Mutating a nanobody against a Ner DNA-binding protein

The target is the Ner winged helix-turn-helix DNA-binding domain-containing protein from Alphaproteobacteria.

Target sequence: MPYSTTRTCNAHPEDVKAEVRKKVGSMAALARQHGVSDSVVRAALIRPQPTGNAIIAECLDVPLHAIWPEWYGEDDKRIFPKSTDKA

Starting nanobody, numbered sequentially along the chain: EVQLVESGGGLVQPGGSLRLSCAASGFTFRRYGMSWVRQAPGKGLEWIGRIRRSGITDYNPSLKSLVTISRDNSKNTLYLQMNSLRAEDTATYYCATLPQLTSFPIPDYWGQGTTVTVSS

A model of the two together, with the target as the first chain:
């Protein structure tokens, strides 16, 4: 194969946490470095939380969509259904 | 198409210096951490170092004094400066996006490599 395939599903929260721990020691340490509560970075593991998602992606040195392709497109903008105006 | 193309390899005498370049295209270079890896003939892959999105670098401790990694996001180019080269530095040198993450798969992009030969 001449190049890598893009992931189609989000990385597992525990795997993301493991990589954060390797780089900065803990999710709590990452939160302190950025002046946010622990909950901001922990929530980002399980749902779209733009502030926490951005903090983690910077920590891991990849774009948002490399970790959460279900939530972010190749331009790192949020993915929306093609018709979202009807709840 | 994603492409990483290394250049700057060749024959160099012991004690010499060499700067390798890695030109990136087809992806948002500035949003990725990048790395250099080498493979000597008949040996396994040896990690040289990485440069984060921020520009902060980390190096293989055994190579730290001999190499410097830098990046120029405006030119989508990664660099490896090598000094005081020895015969054991003879290898094919690869640039790659950072997926030397081991806990989950991330798509990684690799160049085809550039060969450095250190010989009299």

All structures and binding effects described here are computed, and none has been measured.

The first variant, Y32R/P105Y, comes out behind in the prediction, so the starting nanobody remains the template, the best design so far. There, Y32 in CDR1 rests against target P63, and the backbone of P105 in CDR3 hydrogen-bonds to target R7. The variant cannot be placed reliably on the target, so contacts do not reveal which mutation is responsible.

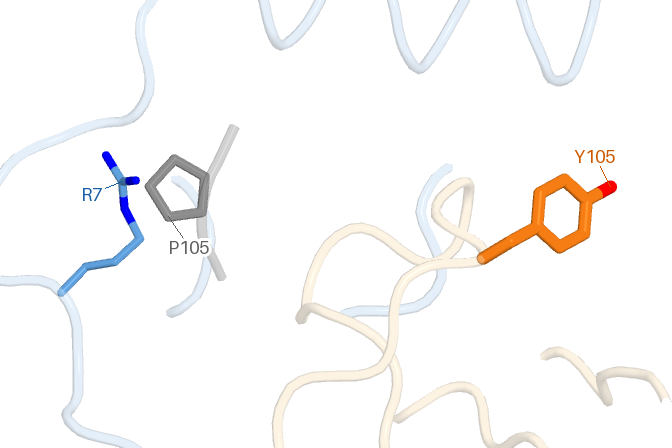
P105Y near target R7, with the variant laid onto the template's pose, the old side chain gray, the new one orange and the target blue. Only one of the repeated predictions is pictured each time, with dashes for its possible hydrogen bonds; the text follows the consensus of the predictions, so the two can differ.

Predicted affinity also falls with S103R/P107N, both in CDR3. The template's S103 lies against target D15 and E19 and hydrogen-bonds to E19 and K22, while its P107 sits on target T6. Arginine may be too large for the serine's niche, but the variant's binding mode is too uncertain to tell.

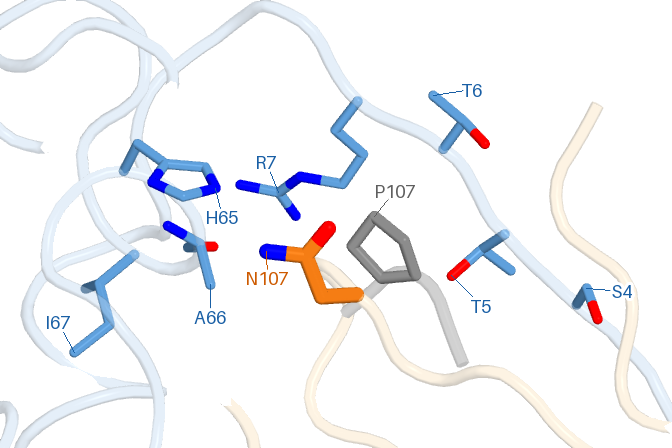
P107N with target S4 to R7 and H65 to I67.

G33Y, in CDR1, comes out behind in the prediction. The glycine makes a backbone-to-backbone hydrogen bond with target D61. No dependable complex emerges for tyrosine, plausibly because such a close approach leaves no room for a ring.

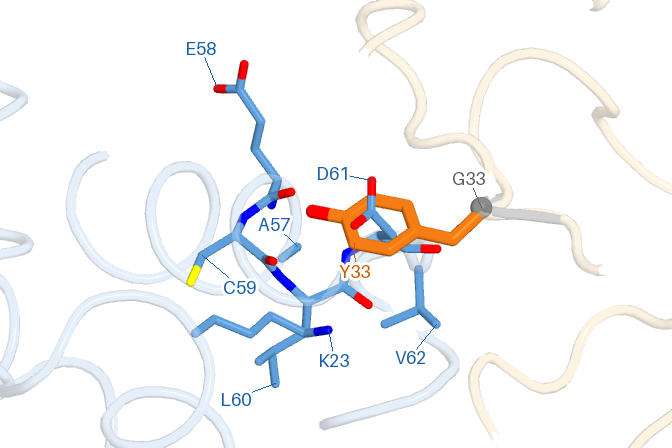
G33Y laid onto the template's pose, with target K23 and A57 to V62.

With P105Q, predicted affinity falls. The model again gives no trustworthy placement, so the fate of the backbone bond to target R7 is unknown. Both variants lacking this proline fare worse, suggesting that its rigidity helps shape CDR3.

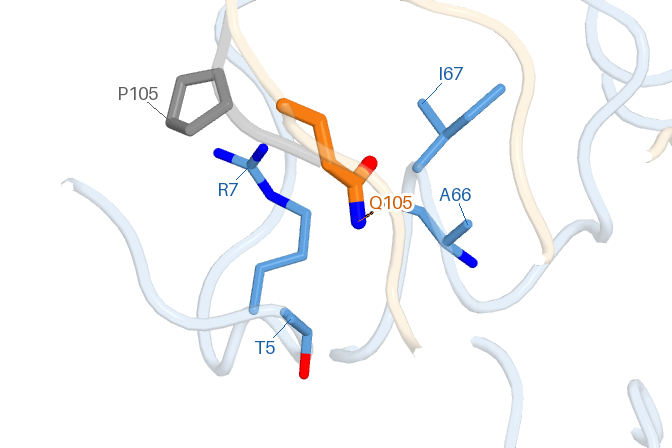
P105Q with target T5, R7, A66 and I67.

The CDR2 pair R50H/R53Y leaves predicted affinity about level and is not kept. Histidine removes a positive charge near target K23 and hydrogen-bonds to target D61. Tyrosine trades arginine's bonds to the target backbone at A57 and V62 for one to E58. Elsewhere, nanobody T28 gains a bond to the backbone of target E74, while nanobody R52 loses its salt bridge to D61. These changes may simply cancel.

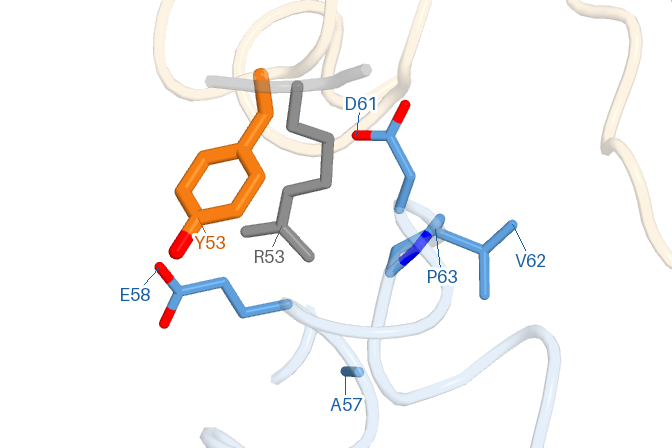
R53Y with target A57, E58, D61, V62 and P63.

R31L, in CDR1, comes out far ahead in the prediction and becomes the template. Arginine lies on target P63 and pairs with D76; leucine gives up the salt bridge but nestles against P63, D75 and D76. Nanobody Y32 gains a hydrogen bond to target H65, and R53 a salt bridge to target E58, although G33 and R52 lose polar links to target D61 and C59. A shorter, nonpolar side chain seems to let CDR1 settle more favorably.

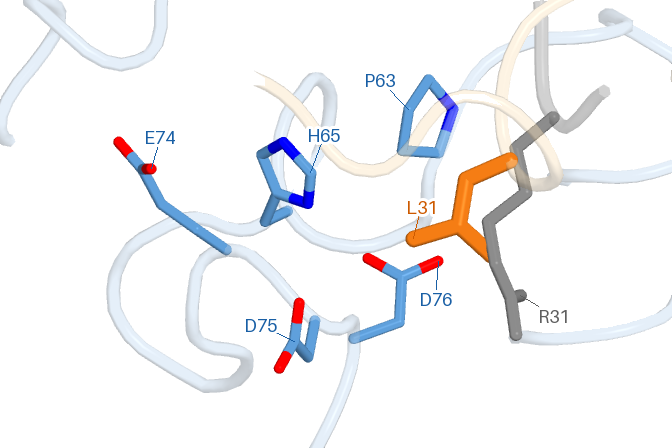
R31L with target P63, H65 and E74 to D76.

Predicted affinity falls sharply with R52D/T97N. In the template, R52 of CDR2 leans on target D61, while T97 at the base of CDR3 has no lasting contact. The variant has no reliable pose. Repulsion between the new aspartate and D61 is plausible, but asparagine could also disturb the loop.

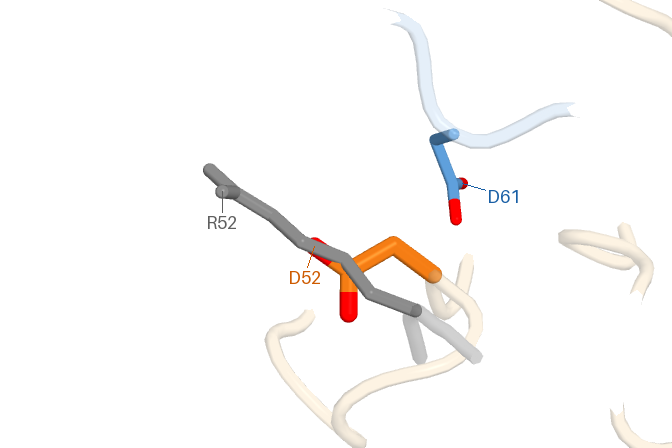
R52D beside target D61.

With G33S, predicted affinity rises, and the mutation joins the template. By now the glycine only grazes target D61, whereas serine hydrogen-bonds to it. Nanobody R50 also forms a salt bridge with D61, Y32 settles against target H65, and T28 bonds to the backbone of target E74, while R53 loses contacts with target E58 and D61. A small hydroxyl side chain apparently fits where tyrosine does not.

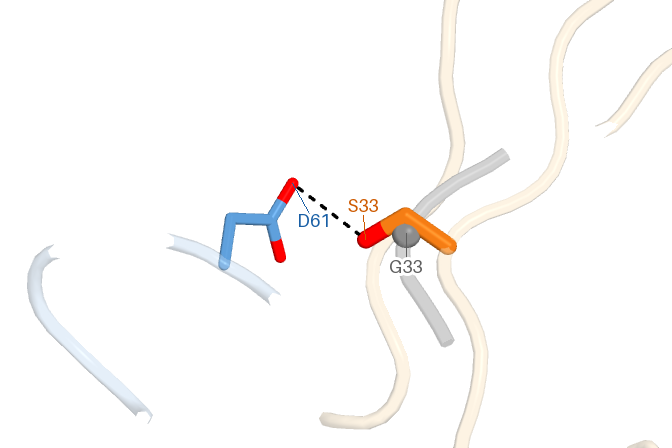
G33S beside target D61.

R50A/P107N comes out behind in the prediction. Alanine removes the salt bridge to target D61, and asparagine finds no steady partner where proline brushes target T5. Nanobody R53 and F104 also lose contacts with target D76 and R7, respectively. The missing charge at 50 is a likely cost, though this pair does not isolate it.

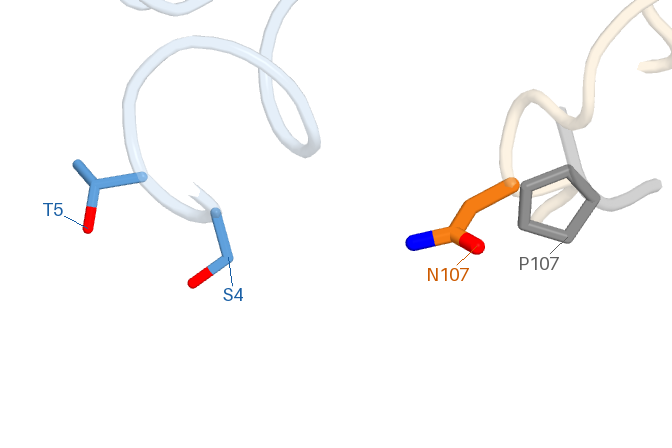
P107N with target S4 and T5.

For T102P/I106V, in CDR3, predicted affinity falls. Threonine hydrogen-bonds to target K22 and, through its backbone, to E19; proline, lacking both hydroxyl and amide hydrogen, does neither. Valine keeps isoleucine's contact with target V62 but no longer reaches A66. Either loss could matter, and new contacts nearby do not appear to compensate.

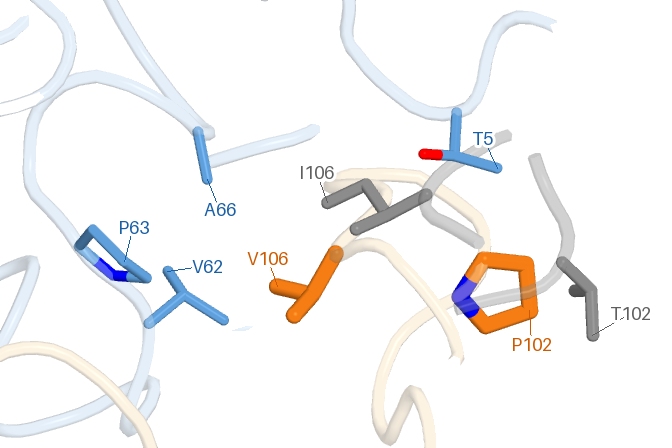
I106V and T102P with target T5, V62, P63 and A66, the template laid onto the variant's pose.

L31V/P107E comes out ahead in the prediction, and both mutations are carried forward. Valine still touches target P63 and D76, leaving D75 to nanobody T28. Glutamate replaces proline's glancing contact by lying against target S4 and hydrogen-bonding to T6. Nanobody R52 also regains its salt bridge to target D61. This variant alone cannot divide the credit between the two mutations.

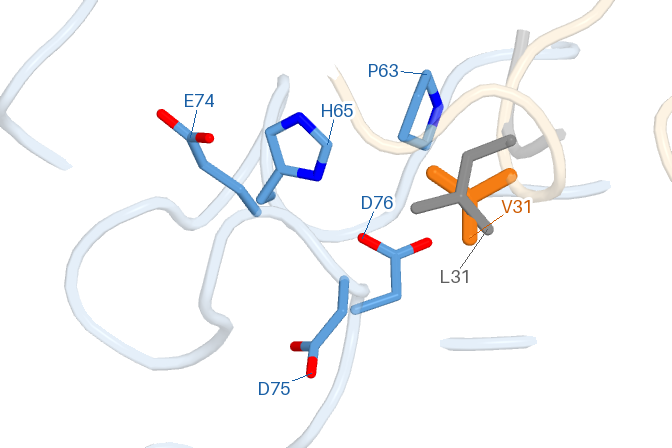
L31V with target P63, H65 and E74 to D76.

S103F ends up behind the new template in the prediction. Phenylalanine still lies against target D15 and E19 but forfeits serine's hydrogen bonds to E19 and K22, and nanobody E107 loses its bond to target T6. This charged helix face seems to prefer a small polar partner.

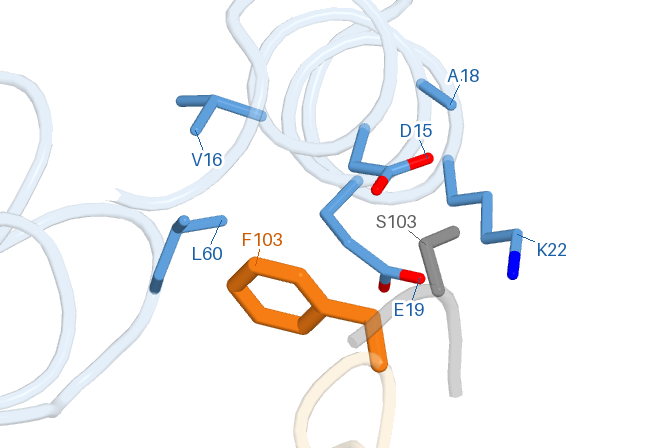
S103F with target D15, V16, A18, E19, K22 and L60.

With S103N, predicted affinity is essentially unchanged, and serine stays. Asparagine preserves the packing, the backbone bond to target E19 and the bond to K22, though not the side-chain bond to E19. Nanobody E107 loses its bond to target T6 here too, so phenylalanine's penalty more likely arises at position 103 itself.

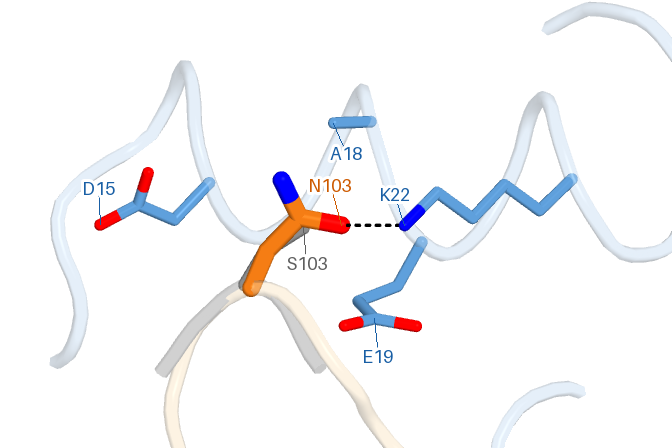
S103N with target D15, A18, E19 and K22.

Predicted affinity falls with I106Y. Isoleucine spans target V62 and A66, whereas tyrosine touches only A66, and the bond from nanobody E107 to target T6 disappears. Together with valine's shorter reach, this suggests that isoleucine has the shape to cover both nonpolar residues.

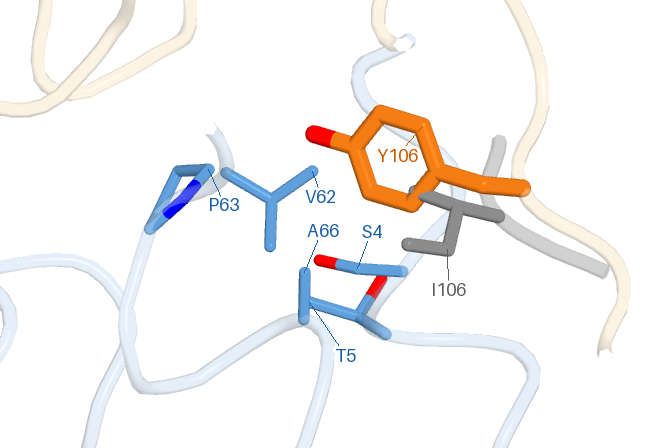
I106Y with target S4, T5, V62, P63 and A66.

Y32L comes out far behind in the prediction. Tyrosine rests on target P63 and H65 and hydrogen-bonds to the histidine, while leucine retains only P63. With no other contact changing, the H65 interaction looks important, although the contributions of ring and hydroxyl cannot be separated.

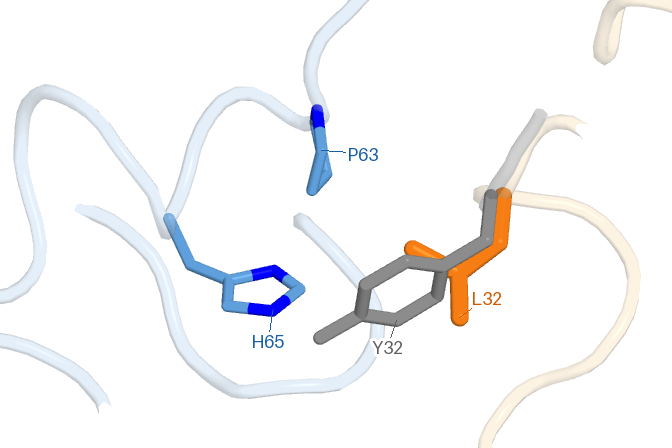
Y32L with target P63 and H65.

On the reversion V31L, predicted affinity falls. Leucine adds target D75 to valine's contacts with P63 and D76, but nanobody T28 loses D75, R52 its salt bridge to target D61, and E107 its bond to target T6. Valine therefore helps in its own right in this background, perhaps by leaving its neighbors room to engage.

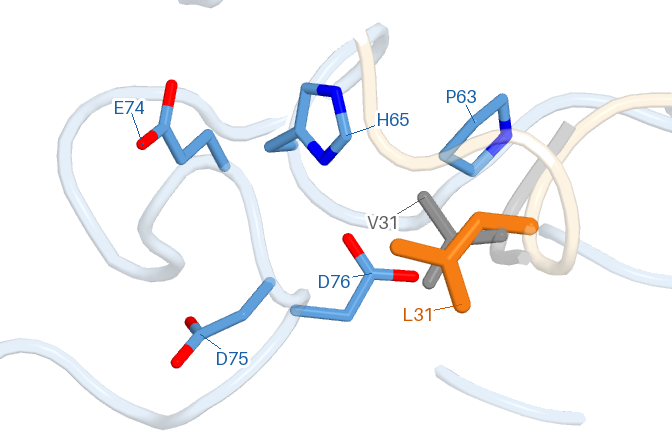
V31L with target P63, H65 and E74 to D76.

R30E, in CDR1, comes out level in the prediction and is not adopted. Arginine only skims target D75 and K77, and glutamate makes no persistent contact. Indifference to a charge reversal suggests a peripheral position.

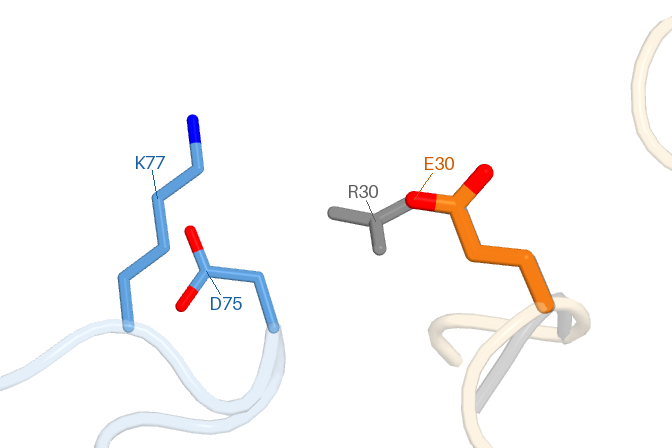
R30E with target D75 and K77.

The best design overall carries R31V/G33S/P107E. It comes out far ahead of the starting nanobody in the prediction, with a confidently modelled interface.

Final sequence: EVQLVESGGGLVQPGGSLRLSCAASGFTFRVYSMSWVRQAPGKGLEWIGRIRRSGITDYNPSLKSLVTISRDNSKNTLYLQMNSLRAEDTATYYCATLPQLTSFPIEDYWGQGTTVTVSS

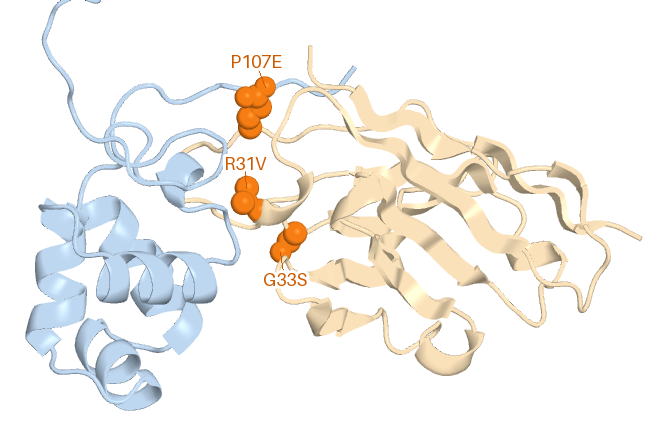
The final complex, with the target pale blue, the nanobody pale orange and the side chains that differ from the start as orange spheres.

Against this target, the predictions favor a CDR1 closely fitted to the surface from target D61 to H65. That means a compact nonpolar residue at 31 against target P63 and D76, with valine ahead of leucine and leucine well ahead of arginine. It also means tyrosine at 32 to engage target H65, and serine at 33 to hydrogen-bond to target D61, which the nanobody's R50 and R52 complement with positive charge.

In CDR3, they favor small polar residues at 102 and 103 facing target E19 and K22, with serine or asparagine serving at 103, and isoleucine at 106 across target V62 and A66. Nanobody L101 and F104 supply further packing but are untested, and E107 reaches target T6, though its benefit is not isolated. The predictions argue against aromatic bulk at 33, 103 or 106 and against replacing the nanobody's Y32 or P105. Less certainly, since the evidence comes from paired mutations, they also disfavor alanine at 50, aspartate at 52, proline at 102 and asparagine at 107.